A designed minibinder against a bacterial 2'-5' RNA ligase, one mutation set at a time

Target, 2'-5' RNA ligase: MRRIIAHAIRGEAKIAHEAITRDLAEKFDSFPIHERIPPHLTLKRWFELDEQGVDALYKTLDAFAASQKQSHYSLSGFGNFGEGVIYVDVVPSAKMLQSEVALLDVLRKVEGMTFDEFDKGSDFHFHATVAMRALKPFDFNQIWNYLKTVPQPDFKMKFDNIAVFKKPVDVWEVERIWELSS
Starting binder, a 65-residue minibinder: MTLEELDREIWALFERLSKIMDPFDILEDFGNSGIPPENRAELRELGRRFFEFVRRKRAEERRAR

Modelled complex:
């Protein structure tokens, strides 16, 4: 069972992100992200654990969420990772970045948890993908120029939760959400 | 290698891998877990190139500000 740890984007911003991804998939026949995963910010890249490892993970996240204060971020405009990924850009608070580092530190103690060099935290770039080059046609310039003509994302957000997402087959589902302390 | 050349190489490799595995898993995994061993070397190469691109692009953006 493949899992990630992510922040779930909720409320008005969730609706807006879903509308953007649906609009792009319909207009440009791009990969239908809105059908495959809920709006999110990835905090820990995917992993697999046995049942004992999942139990240990959940106890670790129980303790982390109980001790970790809420913070803030903004969703602000569009960005890209070159011609293959377009995203809603994220401006994190310093506290949010500290929480990401703290999360990765406690996860290293979960037996069987795997890390790669991209799970480093200190130079992390949060993003909420709306288009990606996949099996379907992808005309970056056409999509990017279109996005300049639509309302630009501008949301003040709380970093108020972490979640475990699972992918049983092809669609990512929220397995559990932990609320961070206020 | 220029950022433009690196960009093209990343997405050419990604496109090839996406014919045999879920594109969403490629971008989140980078050869880290659950993948057939014969594909892990290519996924790690993709991940290494992608991470290099992101780092260099962010450095350029900071200088342009």

Everything that follows, shapes and outcomes alike, came out of a structure prediction model; nothing was measured, and whether any of these proteins really binds is unknown.

The target belongs to a family known for paired histidine-and-threonine motifs, and here H40, T42, H127 and T129 lay within the site. Around them the surface was mixed. Target F81, F118 and F124 offered an aromatic patch, and I4, I37, M132 and W172 a second greasy area. Target R2, R36, R133 and K167 supplied positive charge; E83, D116, E117 and D123 supplied negative charge.

The starting binder met this surface with three helices. On helix 1, D7 and W11 sat near target E83, G84 and V85, while F14 lay against R133. The following loop and helix 2 placed D22 and D25 by the basic residues and D29 by W46. On helix 3, F50, F53 and V54 covered F81, F51 covered F118, and K57 and R58 reached the target's backbone. That was the first baseline. Each candidate was built on the baseline of its moment and replaced it only if predicted to be better.

1. The first candidate carried one mutation, F53->I, on helix 3. With I53 in place, the binder was predicted to underperform the baseline, which therefore stayed. F53 had packed against target F81 and G82. The model did not settle on a trustworthy placement for I53, so its new contacts could not be read. Isoleucine is greasy but not aromatic, and the loss of a ring beside F81 may be what hurt.

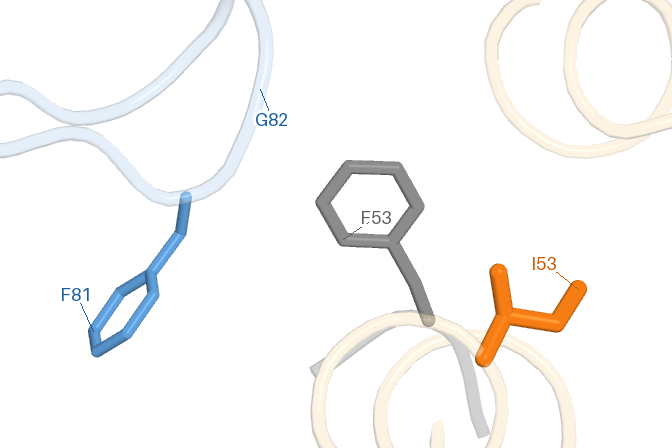
Close-up of F53->I laid onto the earlier design's pose, with the old side chain in gray, the new one in orange, and target F81 and G82 in blue. Dashes in these pictures mark polar contacts in a single prediction; the text goes by what most predictions agree on, which may be fewer bonds.

2. Next came W11->N and K19->W, both on helix 1. Predicted effect on affinity: none to speak of, so the baseline was kept. W11 had packed on target G84, V85 and R133. N11 instead hydrogen-bonded to the backbone of E83, a smaller polar contact in place of a broad aromatic one. K19 had only brushed L135, and W19 found no lasting partner. The whole binder also shifted: F14 moved off R133 toward G84 and V85, and D7 lost its hydrogen bond to the E83 backbone. Gains and losses may simply have offset each other.

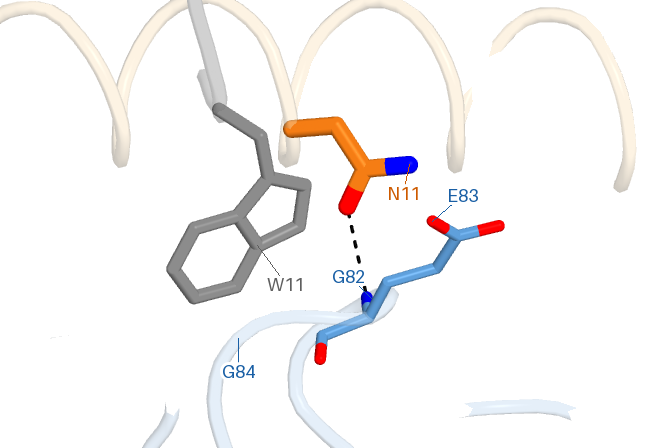
Close-up of W11->N, the old binder laid onto the new pose, with target G82, E83 and G84.

3. The third candidate combined D7->A on helix 1, D29->F on helix 2 and R58->A on helix 3. With all three in place, predicted binding fell, and the baseline stood. D7 had hydrogen-bonded to the backbone of target E83, R58 to the backbone of D123, and D29 to W46, which it also packed against. No reliable pose emerged for the mutant. Alanine's side chain cannot hydrogen-bond, so the losses at 7 and 58 may have contributed, but the three mutations were never separated.

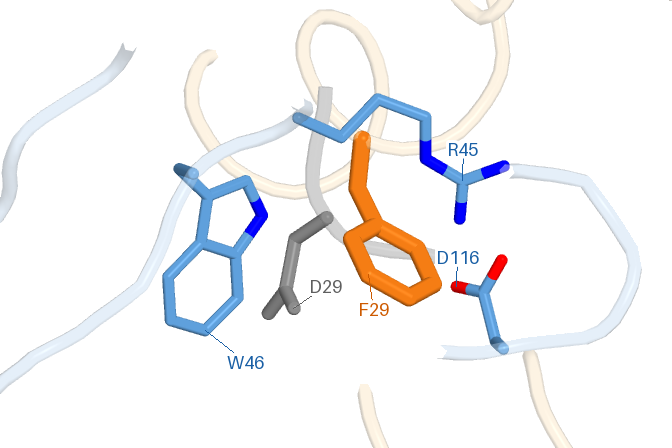
Close-up of D29->F, with target R45, W46 and D116.

4. Then D29->L on helix 2, F30->G in the loop after it, and G47->Q on helix 3. Set against the baseline, this candidate was predicted to outperform it, and all three mutations were carried forward. D29 had engaged target W46 through its side chain. L29 packed on I4, I37 and W172 instead, while its backbone paired with that of W46. F30 gave up its packing on R45 and F118, and Q47 made only light contact. Nearby, E28 gained hydrogen bonds to H127 and T129. A plausible reading is that greasy leucine suited the greasy I4, I37 and W172, though the gain belonged to the set.

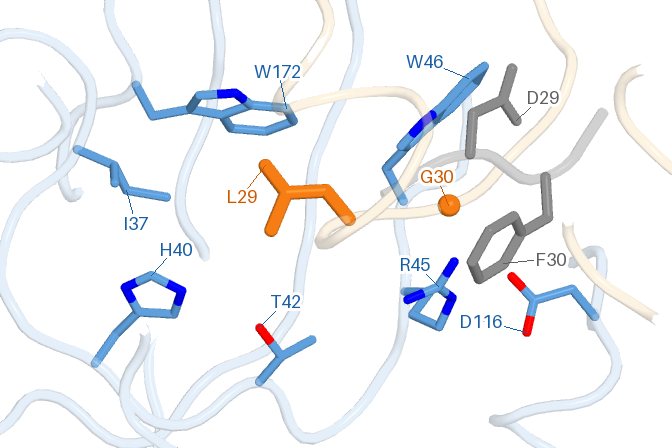
Close-up of D29->L and F30->G, the old binder laid onto the new pose, with target I37, H40, T42, R45, W46, D116 and W172.

5. On that new baseline, the mutations were F14->Y on helix 1 and F51->V on helix 3. With both in place, the binder was predicted to outbind the baseline, and both were kept. F14 had packed on target R133 and A134. Y14 stayed against R133 and added a hydrogen bond to its backbone. V51 packed on E117 and F118, just as F51 had. The tyrosine's hydroxyl, which phenylalanine lacks, probably made the new hydrogen bond possible; how much of the gain it explains is open, because position 51 changed too.

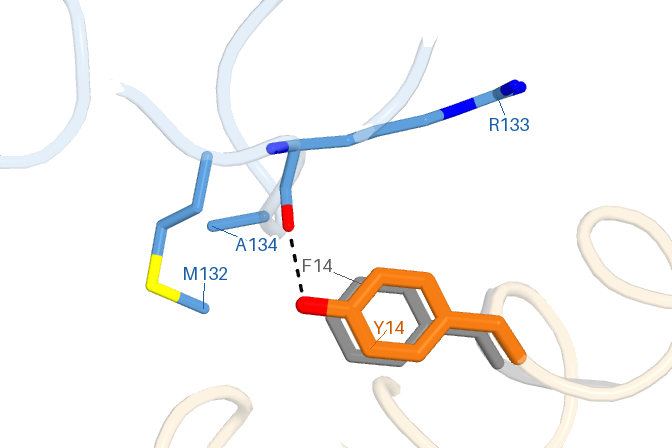
Close-up of F14->Y, with target M132, R133 and A134.

6. The next candidate carried S18->R on helix 1, D25->M on helix 2 and N32->F in the loop before helix 3. Predicted effect on affinity: strongly detrimental, so none was kept. D25 had formed salt bridges with target R2 and K167. M25 still packed on R2 and W46, but it has no charge to offer either basic residue, a likely part of the loss. F32 packed on D116, where N32 had made only glancing contacts, and R18 did little more than graze A134 and L135. Y14 also lost its hold on R133.

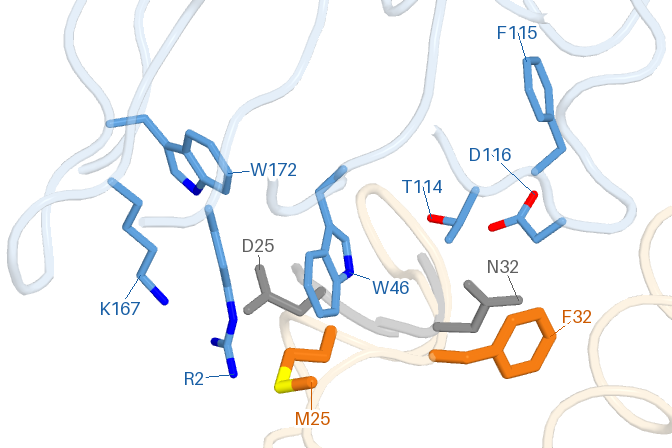
Close-up of D25->M and N32->F, with target R2, W46, T114, F115, D116, K167 and W172.

7. D25 was changed again, this time as D25->S, together with G34->D in the loop before helix 3. With this pair in place, predicted binding fell, and the baseline remained. S25 lost the salt bridges to target R2 and K167 and barely reached R45. D34 made its own salt bridge with R2 and packed on W46, where G34 had only come near E48. The new charge at 34 may not have made up for the one removed at 25, since nothing replaced the partnership with K167.

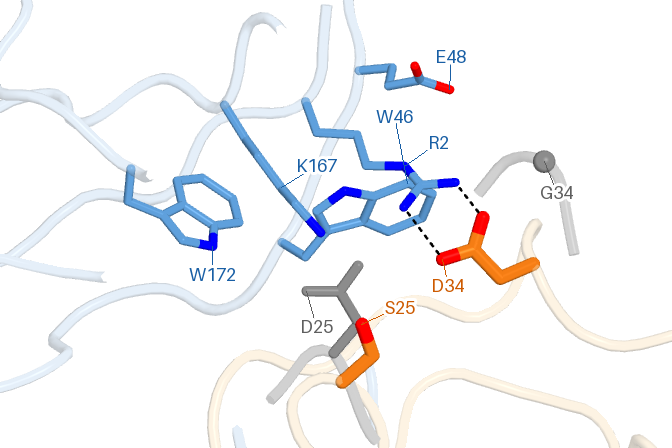
Close-up of D25->S and G34->D, with target R2, W46, E48, K167 and W172.

8. This candidate joined E28->M on helix 2, G30->A in the adjoining loop and F50->Y on helix 3. Against the baseline, it was predicted to fall far short, and it was dropped. E28 had hydrogen-bonded to target H127 and T129, G30 had paired through its backbone with W46, and F50 had packed on F81, F118 and F124. The mutant gave no dependable pose. Methionine cannot stand in for glutamate's charged, hydrogen-bonding group, which may be one cause among the three changes.

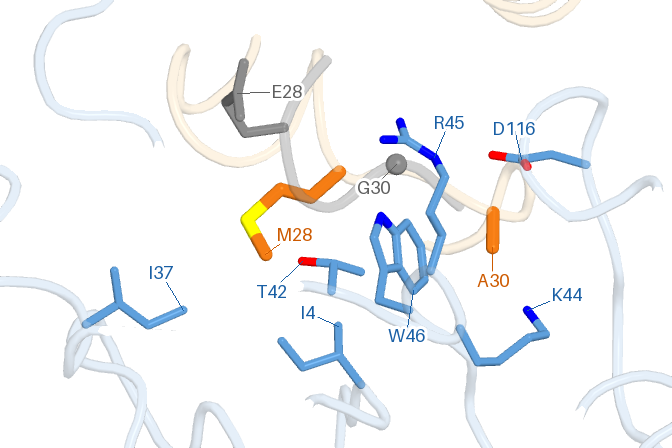
Close-up of E28->M and G30->A, with target I4, I37, T42, K44, R45, W46 and D116.

9. A single mutation followed, M21->G, in the loop between helices 1 and 2. With G21 in place, the binder was predicted to outbind the baseline, and the glycine was carried forward. Neither M21 nor G21 held any lasting contact with the target. Around it, D25 gained packing on W172 but lost its salt bridge with R2, and L27 gained packing on V85 and M132. The contacts do not really explain this improvement.

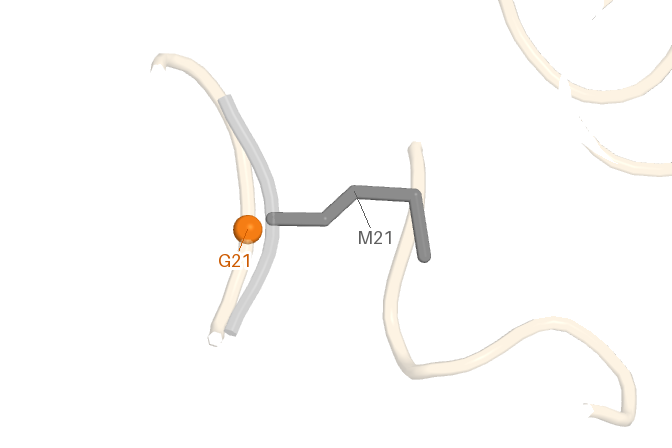
Close-up of M21->G, where no target residue is close enough to be drawn.

10. Next, S33->A and G34->D in the loop, with F53->L on helix 3. Predicted effect on affinity: detrimental, and by a wide margin, so the baseline was unchanged. D34 again made a salt bridge with target R2, and A33 packed on W46. L53, however, kept no firm contact where F53 had packed on F81 and G82. As with isoleucine earlier, an aliphatic side chain seems a poor substitute for the ring, although here two other mutations came with it.

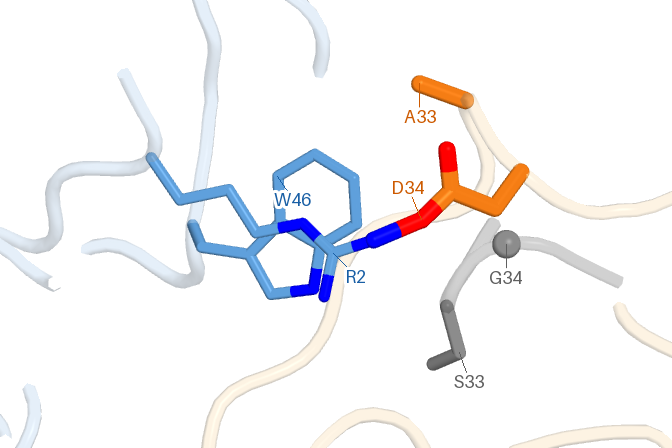
Close-up of S33->A and G34->D, the old binder laid onto the new pose, with target R2 and W46.

11. K19->R on helix 1 was paired with Q47->V on helix 3. With both in place, predicted binding dropped sharply, and neither was kept. R19 found no steady partner, much like K19 before it. Q47 had packed on target D116 and E117, whereas V47 packed on F118. Valine is nonpolar and may suit that acidic edge less well than glutamine. Still, R58 and R62 gained salt bridges with D89 and D123, so the contacts do not account for so large a fall.

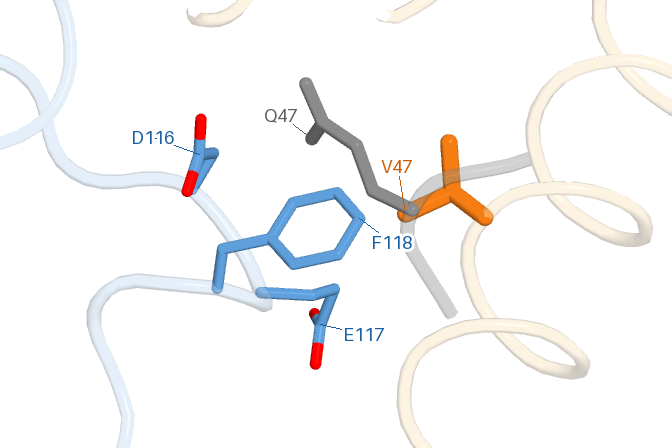
Close-up of Q47->V, with target D116, E117 and F118.

12. One mutation, R44->E, at the start of helix 3. Set against the baseline, this candidate was predicted to underperform, and R44 stayed. R44 had lightly touched target E117; E44 made no lasting contact. Swapping positive for negative charge near an acidic residue is a reasonable suspect. G31 also lost its backbone hydrogen bond to D116.

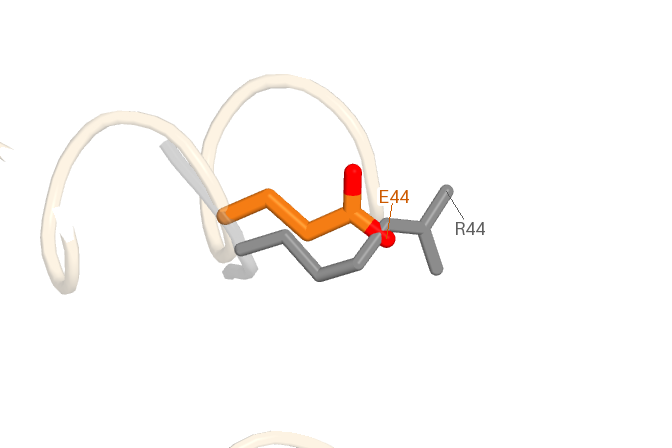
Close-up of R44->E, where no target residue is close enough to be drawn.

13. G31->T and N32->Y changed neighboring loop positions. With both in place, the binder was predicted to underperform the baseline badly, and the loop was left as it had been. G31 had hydrogen-bonded through its backbone to target D116; T31 packed on W46 instead. N32 had packed on W46, which Y32 barely reached. The larger side chains may have disturbed a close-fitting loop, even though R44 and Q47 gained polar contacts with E117 and D116.

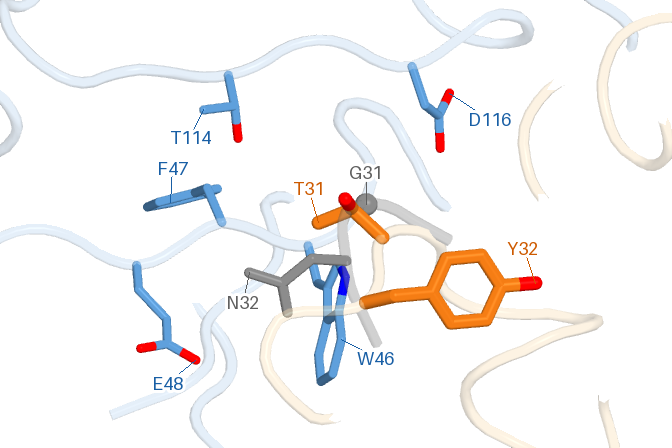
Close-up of G31->T and N32->Y, with target W46, F47, E48, T114 and D116.

14. Then E15->D on helix 1 and V51->L on helix 3. Predicted effect on affinity: beneficial, and both mutations joined the baseline. E15 had only skimmed target L135, while D15 formed a salt bridge with R133. L51 packed on E117 and F118, as V51 had. D7 also regained its hydrogen bond to the E83 backbone. The pairing of opposite charges at R133 probably helped, but the contribution of position 51 could not be told apart.

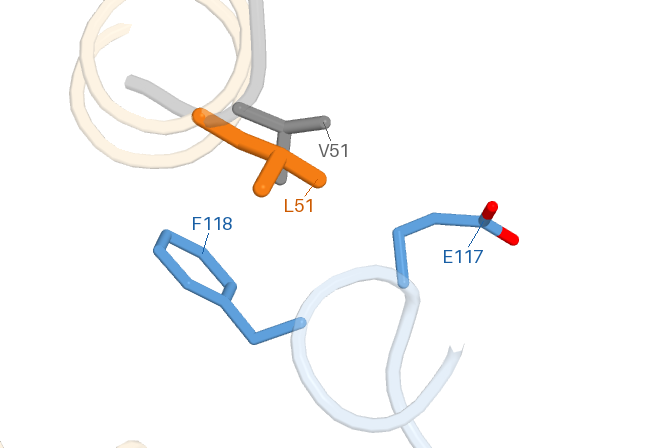
Close-up of V51->L, with target E117 and F118.

15. Finally, S33->A in the loop, with L51->V returning helix 3 to its earlier residue. With the pair in place, predicted binding fell a long way, and the baseline held. A33 touched W46 as faintly as S33 had, and V51 packed on the same E117 and F118 as L51. Valine is smaller and may fill that spot less fully, but the listed contacts do not explain a drop of this size.

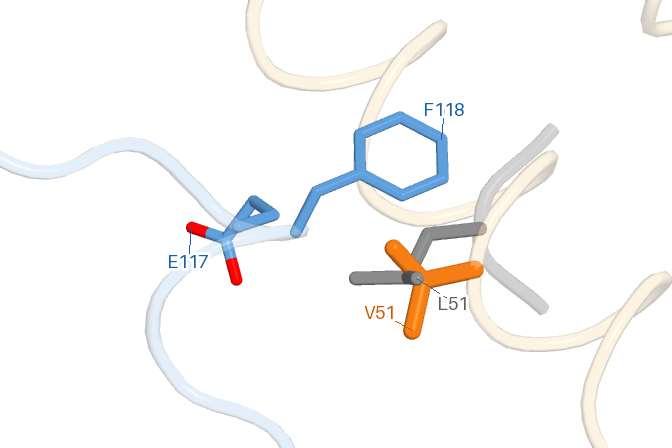
Close-up of L51->V, with target E117 and F118.

The overall best was therefore the candidate from paragraph 14, predicted to be far better than the starting binder. It differed from the start by F14->Y, E15->D, M21->G, D29->L, F30->G, G47->Q and F51->L.

Final binder: MTLEELDREIWALYDRLSKIGDPFDILELGGNSGIPPENRAELRELQRRFLEFVRRKRAEERRAR

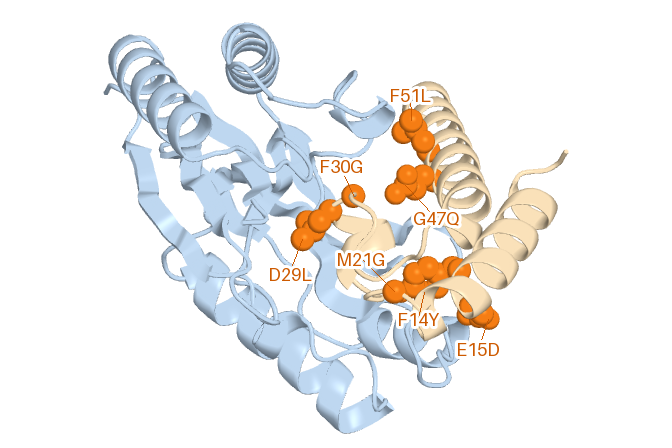
The whole final complex, target in pale blue and binder in pale orange, with the side chains that differ from the start shown as orange spheres.

What, then, does this target want from a binder? The predictions favor aromatic residues on helix 3 against target F81, F118 and F124. F53 has the clearest support: isoleucine alone was worse, and leucine failed in company. F50 belongs to the same patch, though its tyrosine variant was tested only alongside other changes. At 51, leucine is in the best design, but its advantage over valine was never isolated.

Acidic residues are favored opposite the basic ones: D15 toward R133, D22 toward R36 and K167, and D25 toward K167. Both replacements of D25 lost, each in a combination. E28 appears valuable for its hydrogen bonds to H127 and T129, and Y14 for the one to the R133 backbone. At 29, a greasy leucine beside I4 and W172 is favored over the original aspartate, again as part of a set.

On helix 3, basic residues suit the acidic side of the site: R58 meets D89 and D123, and R62 meets D123. Reversing the charge at R44 was unfavorable on its own.

The predictions advise against bulk at G31 and N32, against adding aspartate at 34 merely to catch R2, and against a nonpolar residue at 47, though all of these were tested only in combinations. G21 is a reminder that a position without contacts can still matter, for reasons the contacts do not show.